# An antibody Fv against an Echinicola TOBE domain

## The starting interface

The starting design was an antibody Fv of 227 residues, aimed at a TOBE domain-containing protein from Echinicola, possibly a single domain of it. All structures and effects on binding described here are a model's predictions, plausible estimates that were never measured.

Target sequence: MNQVEGQISGIQSSDHMSLVFLDLGNGIEFQSILLDTQESAHYLQKGNRVNILFKETELVLSKEKEINISLENQILASITEIKKGEILTRIRLKTVIGDLVALISTTSSNNMSLKVKEPILAMVKFNEVILSPL

Starting design: VH: QVQLKESGPGLVAPSQSLSITCTVSGLSLSNHALNWVRQPPGKGLEWLGMIPYFGPTSYNSTLKSRLSISKDNSKSQIFLKMNSLQTIDDARYYCVRLDELDGTFRYWGQGTLVTVSA VL: QAVVTQESALTTSPGETVTLTCRSSTGAVTTGNYANWVQEKPDHLFTGLIGATSNRGPGVPARFSGSLIGDKAALTITGAQTEDEAIYFCALWFNSRWVFGGGTKLTVL

Predicted structure:
């Protein structure tokens, strides 16, 4: 489980859901979609700090630094470690906001020819991002 | 290669508005903000504001009432507007972008000099 | 509003180690302030040296290092050189805003 800390920079609510904008620092932003509102979850307030969580299996990697794709949350990283298993490969990533881990199929890792120190774009869809109070 | 170029009016009359355009070219960078910074003659750097890729803009708290930052993604352009200019607003204005990997203030335009004079 | 404070001027000699500091009016500087160091040389030549407290930019000489020392961010130049004579700005991140310090004029004699 990847975990970083950020600040709620904005909230857009409609009926029973909220789109939450998150400031991770250093100009890096994420979004999360929740089935909560400011009324149903009191921690959802602009300015509040929150834990931002997403699974290692939900972190998508691309060698293209720019991609027109519906993965809203994107951050450039450097590969620091590749641990290859028979089915799954664990990739450690250094980013400006901290370290992340991606868990991808070994077939994908081989086909992409991933290398340590290589820049790579890491992405996660907004519905795979979970928020929790500090 | 990321390149930034500011284009501004040069000379502005007091109490008028300033509009500066930053044109971005080269490798497009996601999830990084573009920053506006100015340097008055003989003085230090002053951060004016930031426009992120998709979230809300942020502004220098003392200048917020006079500032507006916007963008046109189709033209790769970012705009700075400042109202009610006075001589204290004389400065070289820069658009600045951080490096996505190391977080340094790496990419600077050449700056555009703005002088407020009657 | 947060105020970021730097030494106004420092003097060093070639080969010496010098440390520039960056203080926040709101309290101790942490990694969450993403301390940044920018070098200005004549004719408005700006170079981003350090980002996120300690990350050296590409092409930045290894003699430049960033850290947190006590309650402050610090830029250390180990073995200063004559070309390091410049103005050094720090910037700290405060909840959606950057704040620059006033800059330190470093003289290398």
């Amino acid at each position: 489980m990847n975990q970083v800390e950020g600040q709620i920079s904005g909230i857009q609510s409609s009926d029973h859901m909220s789109l939450v904008f998150l400031d991770l620092g250093n100009g890096i932003e994420f979004q999360s979609i929740l089935l909560d509102t400011q009324e149903s979850a009191h921690y959802l307030q602009k300015g509040n700090r929150v834990n931002i969580l997403f699974k290692e299996t939900e972190l998508v990697l691309s060698k293209e630094k720019e991609i027109n794709i519906s993965l809203e949350n994107q951050i450039l990283a450097s590969i620091t470690e590749i641990k290859k298993g028979e089915i799954l490969t664990r990739i450690r990533l250094k980013t400006v906001i901290g370290d992340l881990v991606a868990l991808i199929s070994t077939t994908s890792s081989n086909n992409m020819s991933l290398k340590v120190k290589e820049p790579i774009l890491a992405m996660v869809k907004f519905n795979e991002v979970i928020l929790s109070p500090l | 290669q990321v390149q930034l170029k500011e284009s501004g009016p040069g000379l502005v009359a007091p109490s008028q508005s300033l509009s500066i355009t930053c044109t971005v070219s080269g490798l497009s960078l996601s999830n990084h903000a573009l920053n506006w910074v100015r340097q008055p003659p003989g003085k230090g750097l002053e951060w004016l504001g930031m426009i992120p890729y998709f979230g809300p803009t942020s502004y220098n708290s003392t200048l917020k009432s006079r500032l507006s930052i916007s963008k046109d993604n189709s033209k790769s352009q970012i705009f700075l507007k400042m109202n009610s200019l006075q001589t204290i607003d004389d400065a070289r204005y820069y658009c600045v972008r951080l490096d996505e990997l190391d977080g340094t203030f790496r990419y600077w335009g050449q700056g555009t000099l703005v002088t407020v004079s009657a | 509003q947060a105020v970021v404070t730097q030494e106004s001027a420092l003097t060093t000699s070639p080969g010496e180690t010098v440390t520039l500091t960056c203080r926040s009016s709101t309290g101790a500087v942490t990694t969450g302030n993403y301390a940044n160091w920018v070098q200005e040389k004549p004719d408005h030549l700006f170079t981003g040296l350090i980002g996120a407290t300690s990350n050296r930019g590409p092409g930045v000489p290894a003699r430049f290092s960033g850290s947190l020392i006590g309650d402050k961010a610090a830029l250390t130049i180990t073995g200063a050189q004559t070309e390091d004579e410049a103005i050094y700005f720090c910037a700290l991140w405060f909840n959606s805003r950057w704040v620059f310090g006033g800059g330190t004029k470093l003289t290398v004699l």

Numbering is sequential along each chain and follows no antibody convention.

The Fv sat across several target strands and adjoining loops. In CDR-H2, heavy-chain Phe54 lay against target Phe21, Glu29, Phe30 and Gln31, flanked by Pro52 on target Glu29 and Pro56 on target Ser9. CDR-H1 reached target Ile28 and Glu66, while heavy-chain Leu101 in CDR-H3 covered target Leu76 and Ala77. The light chain gathered around the target stretch from Asp23 to Asn26, where its Tyr34 hydrogen-bonded to the backbone of Leu24.

Each round modified the baseline, meaning the best design up to that point.

## CDR-H2 and the surrounding polar contacts

Round 1 changed heavy-chain Tyr53 to Lys, which was predicted to improve binding. The tyrosine had only grazed target Glu29. The lysine hydrogen-bonded to Glu29 through its own backbone and also bonded to the backbone of target Glu72. A long, positively charged donor probably suited this acidic neighborhood, although no salt bridge appeared. Lys53 entered the baseline.

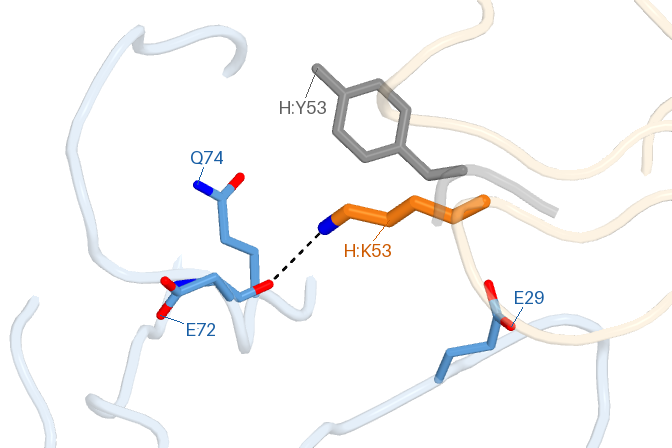
Heavy-chain Tyr53 to Lys, with the old side chain in gray, the new one in orange, and target Glu29, Glu72 and Gln74 in blue. These views use one predicted model apiece and draw its polar contacts as dashes; the discussion ignores those that don't recur across predictions.

Round 2 combined heavy-chain Asn31 to Thr, heavy-chain Glu100 to Asp and light-chain Tyr34 to Glu, and was expected to reduce affinity sharply. The model could no longer place the Fv with confidence, so the new contacts were unknown. Previously, Asn31 had hydrogen-bonded to target Glu66, and Glu100 had brushed target Leu76 and Val96. Tyr34 had bonded to target Leu24 and rested on Gly25, Asn26 and Ile97. Replacing that ring with a charge may have been costly, but no swap could be blamed individually. All three were dropped.

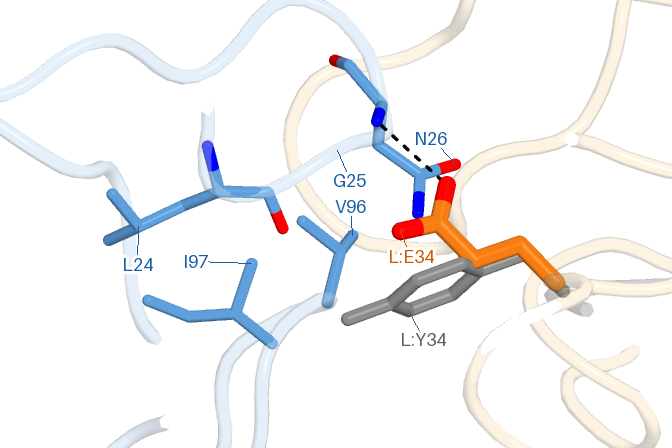
Light-chain Tyr34 to Glu, beside target Leu24, Gly25, Asn26, Val96 and Ile97.

In round 3, heavy-chain Pro52 to Leu was predicted to stabilize the complex. Proline had touched only target Glu29, whereas leucine also reached Asp23 and Gly27. Heavy-chain Ala33, Phe54 and Pro56 gained contacts with target Gly27, Glu72 and Glu29, respectively. Heavy-chain Gly55 lost its backbone bond to Glu29, and the light chain gave up some packing on target Gly25 and Asn26. The benefit could have come from added coverage or from freeing the loop of proline's constraint. Leu52 was carried forward.

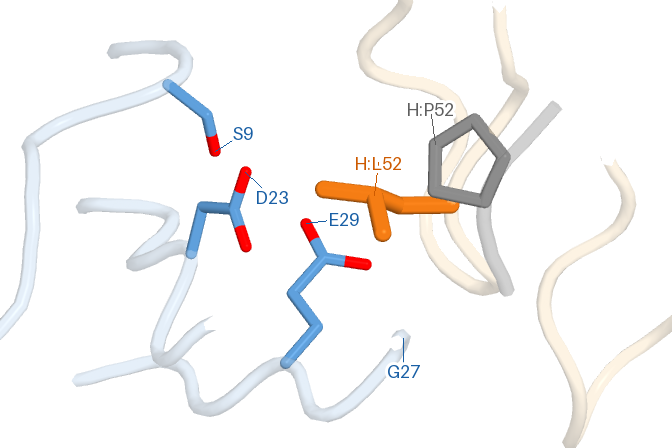
Heavy-chain Pro52 to Leu, with target Ser9, Asp23, Gly27 and Glu29.

Round 4 tried heavy-chain Pro56 to Ile, and predicted binding was essentially unchanged. Isoleucine kept the contacts with target Ser9 and Phe21 but lost the one with Glu29. Either nonpolar side chain apparently covered this spot adequately, and the baseline retained proline.

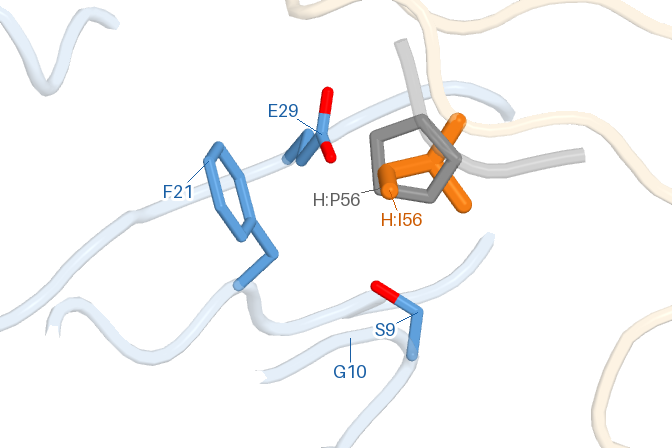
Heavy-chain Pro56 to Ile, near target Ser9, Gly10, Phe21 and Glu29.

Round 5 brought together heavy-chain Met50 to Arg, heavy-chain Leu52 to Arg and light-chain Tyr34 to Phe, and was inferior by the score. Met50 had scarcely reached target Asp23, but now both arginines formed salt bridges with it. Arg52 also exchanged leucine's contact with target Gly27 for one with Ser9. Phe34 stayed on target Asn26 and Ile97 but, lacking a hydroxyl, lost the bond to Leu24.

Elsewhere, heavy-chain Lys53 lost its bond to target Glu72, and Ala33 and Pro56 came away from target Gly27 and Phe21. The salt bridges may not have repaid these losses and the cost of crowding two large cations together. The set was discarded with its individual effects unresolved.

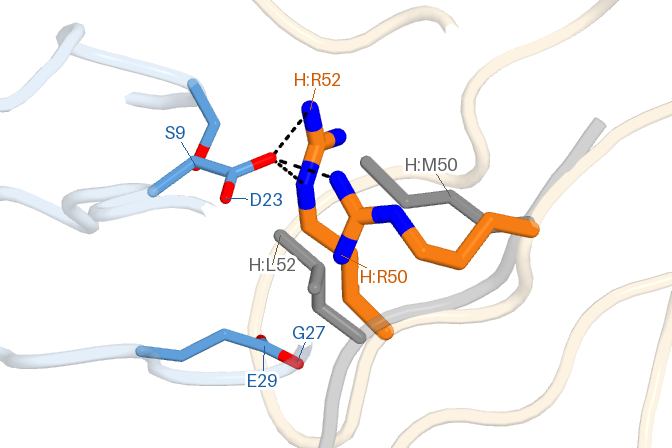
Heavy-chain Leu52 to Arg and Met50 to Arg, with target Ser9, Asp23, Gly27 and Glu29.

## The Leu76 and Phe21 patches

Heavy-chain Leu101 to Thr, in round 6, was predicted to diminish binding. Leucine had spanned target Leu76 and Ala77, while threonine reached only Leu76. The shorter, more polar side chain likely covered this hydrophobic patch less well, and a new hydrogen bond from light-chain Ser96 to target Asp23 did not compensate. Leu101 stayed.

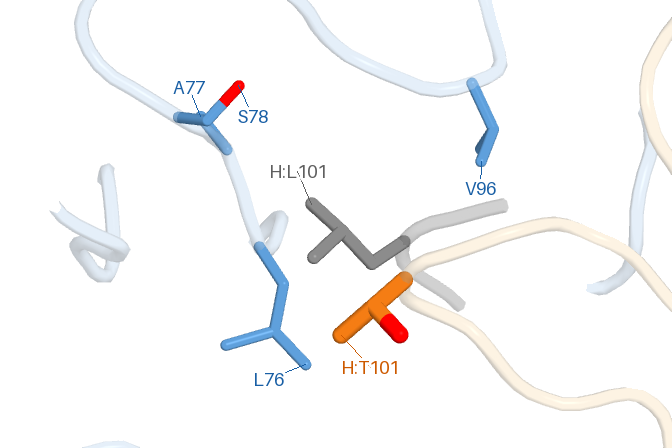
Heavy-chain Leu101 to Thr, against target Leu76, Ala77, Ser78 and Val96.

Round 7 made three heavy-chain swaps, Leu52 to Gly, Phe54 to Trp and Pro56 to Ile, which together were expected to enhance affinity. Glycine gave up leucine's packing and only skimmed target Glu29. Tryptophan lay on the same target residues as phenylalanine (Phe21, Glu29, Phe30, Gln31 and Glu72), without its backbone bond to Glu29. Ile56 again held target Ser9 and Phe21 and let go of Glu29.

These contacts did not explain the gain. The larger ring may have covered the patch more fully, or a looser loop may have settled better. Ile56 had been neutral alone, but its role in this combination was unknown. All three swaps joined the baseline.

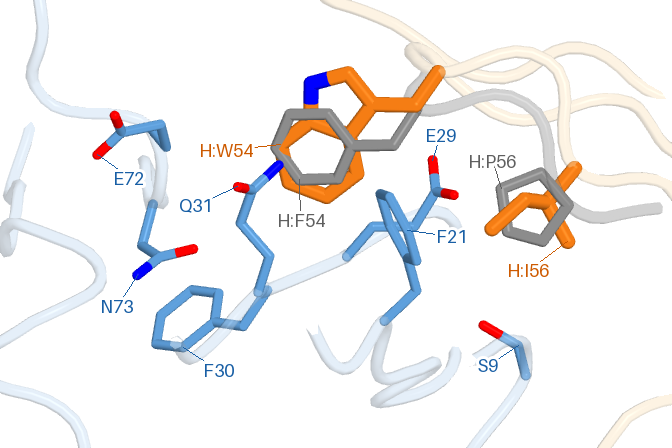
Heavy-chain Phe54 to Trp and Pro56 to Ile, with target Ser9, Phe21, Glu29, Phe30, Gln31, Glu72 and Asn73.

## Around Asn26, Lys94 and the Glu29 strand

Round 8 changed heavy-chain Leu98 to Met, in CDR-H3, with no appreciable effect on predicted affinity. Both side chains rested on target Asn26, suggesting that a nonpolar residue of about this size was sufficient. Leucine was kept.

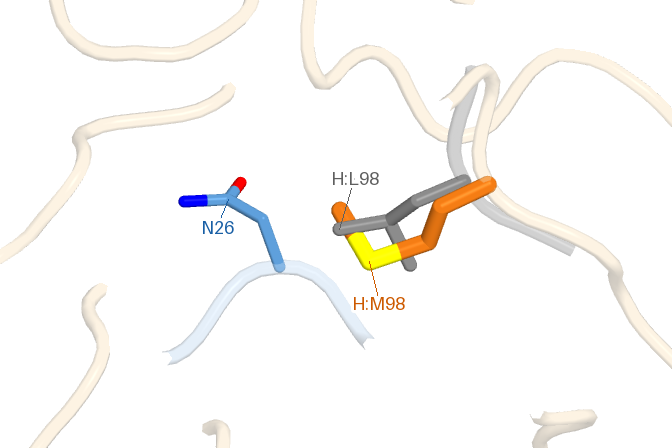
Heavy-chain Leu98 to Met, next to target Asn26.

Light-chain Asn55 to Glu, the CDR-L2 swap of round 9, was comparable to the baseline by the score. A hydrogen bond to target Lys94 became a salt bridge with some added packing. The cost of stripping water from the charges may have canceled their attraction, and Asn55 remained.

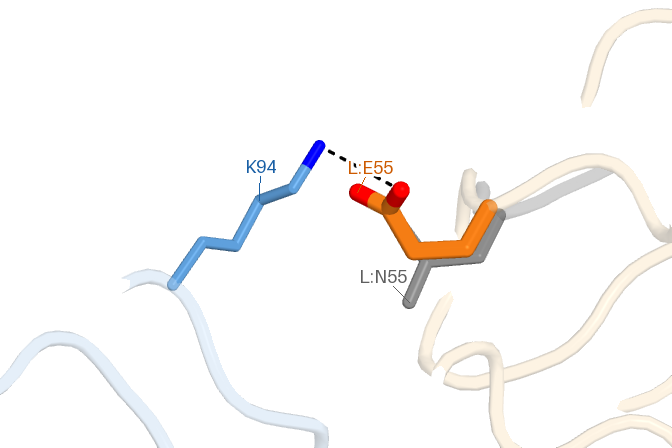
Light-chain Asn55 to Glu, facing target Lys94.

In round 10, heavy-chain Lys53 to Arg left the predicted stability of the complex about level. Arginine preserved the hydrogen bonds to target Glu29 and the Glu72 backbone, though not the packing on Glu29. Either long basic residue seemed to serve, and the baseline kept lysine.

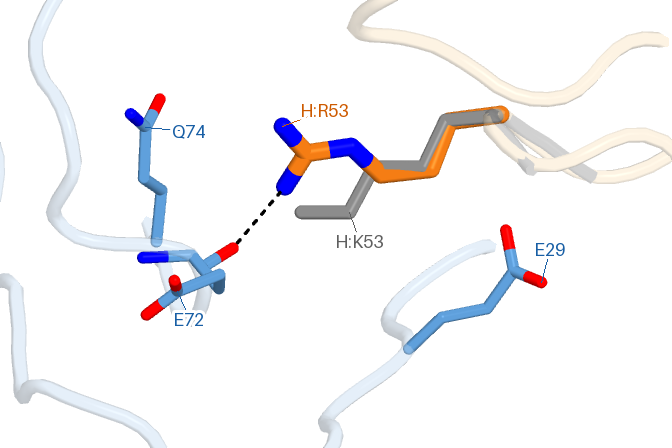
Heavy-chain Lys53 to Arg, with target Glu29, Glu72 and Gln74.

Round 11 took heavy-chain Trp54 to Gln and was predicted to impair binding. Of the broad patch under the tryptophan, glutamine retained only target Phe21. Heavy-chain Ala33 also left target Gly27, while light-chain Ala52 picked up target Val96. A flexible amide was probably a poor substitute for the flat surface of an aromatic ring, and Trp54 was retained.

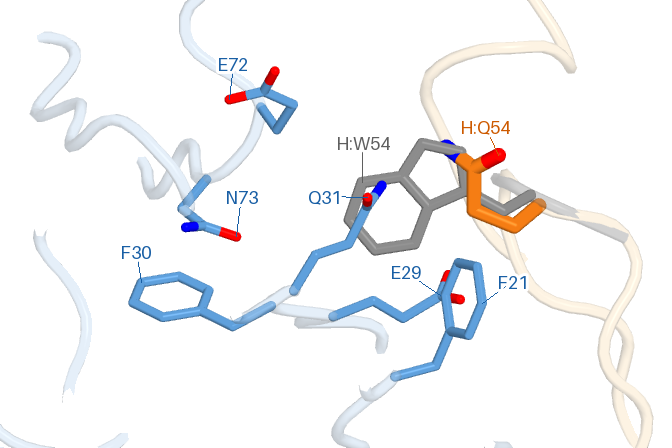
Heavy-chain Trp54 to Gln, over target Phe21, Glu29, Phe30, Gln31, Glu72 and Asn73.

With heavy-chain Gly103 to Leu, round 12 was predicted to destabilize the complex. Glycine had made only glancing contact with target Asn26 and Val96. Leucine pressed against both, and light-chain Trp93 and Trp98 also met Asn26. However, light-chain Tyr34 lost target Ile97, and light-chain Asn55 lost its bond to target Lys94. The added bulk may have displaced the light chain or strained CDR-H3, so glycine stayed.

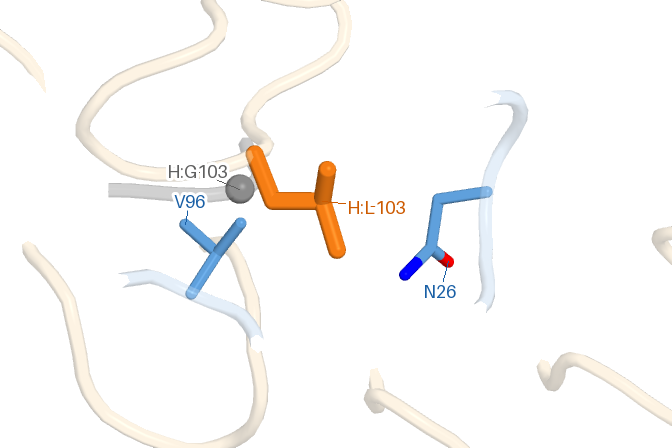
Heavy-chain Gly103 to Leu, beside target Asn26 and Val96.

Round 13 tested heavy-chain Ala33 to Val, in CDR-H1, and predicted binding held steady. The residue's contact moved from target Gly27 to Glu29. Light-chain Trp93 gained target Asn26 and Gly27, and Trp98 gained Asn26. In exchange, heavy-chain Asn31 and Lys53 lost their bonds to target Glu66 and Glu72, and Leu98 left target Asn26. Gains and losses apparently balanced, and alanine was kept.

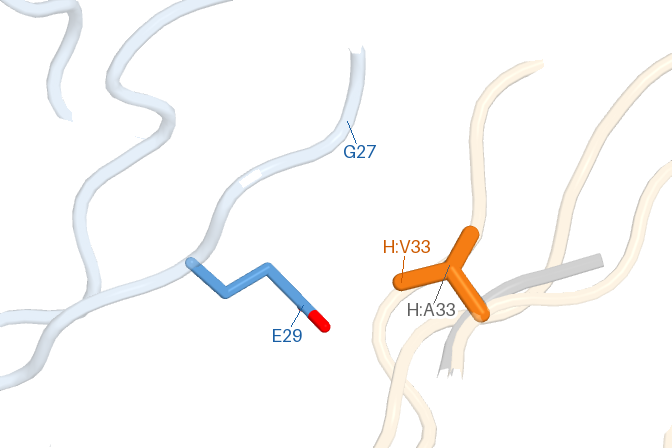
Heavy-chain Ala33 to Val, near target Gly27 and Glu29.

Heavy-chain Leu98 to Asp, in round 14, was expected to reduce affinity. Aspartate hardly reached target Asn26, and heavy-chain Ala33 slipped off target Gly27. Light-chain Trp98 gained a contact with Asn26 and heavy-chain Lys53 bonded to the backbone of target Glu29, but this was not enough. Unlike leucine or methionine, the short carboxylate probably brought a poorly compensated charge while covering little surface. The swap was rejected.

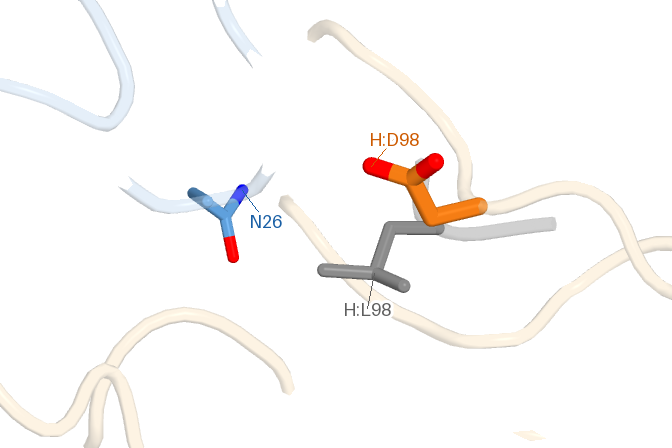
Heavy-chain Leu98 to Asp, next to target Asn26.

## The resulting design

The best design came from round 7. It was far superior to the start by the score, and its interface was predicted with confidence. Its net changes all lay in the heavy chain's CDR-H2: Pro52 to Gly, Tyr53 to Lys, Phe54 to Trp and Pro56 to Ile.

Final design: VH: QVQLKESGPGLVAPSQSLSITCTVSGLSLSNHALNWVRQPPGKGLEWLGMIGKWGITSYNSTLKSRLSISKDNSKSQIFLKMNSLQTIDDARYYCVRLDELDGTFRYWGQGTLVTVSA VL: QAVVTQESALTTSPGETVTLTCRSSTGAVTTGNYANWVQEKPDHLFTGLIGATSNRGPGVPARFSGSLIGDKAALTITGAQTEDEAIYFCALWFNSRWVFGGGTKLTVL

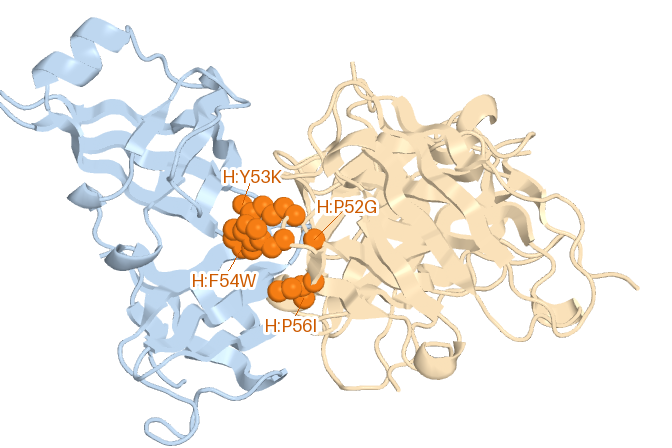
The whole final complex, with the target in pale blue, the Fv in pale orange, and side chains that differ from the start as orange spheres.

## What this target wants

The predictions favored a broad aromatic at heavy-chain 54, over the target patch around Phe21 and Phe30, and a long basic residue at heavy-chain 53, near target Glu29 and Glu72. Heavy-chain 56 accepted Pro or Ile. At heavy-chain 52, Leu outperformed Pro, but the best design used Gly alongside Trp54 and Ile56, so bulk there was not essential.

In CDR-H3, they favored Leu at heavy-chain 101 over target Leu76 and Ala77, Leu or Met at 98 against target Asn26, and Gly at 103. Light-chain Tyr34, bonded to the target Leu24 backbone, looked worth preserving, although it was only replaced alongside other swaps.

The predictions argued against smaller polar residues at heavy-chain 54, 98 and 101, and against added bulk at 103. New salt bridges brought no predicted net gain, whether to target Lys94 or, within a combined change, to target Asp23.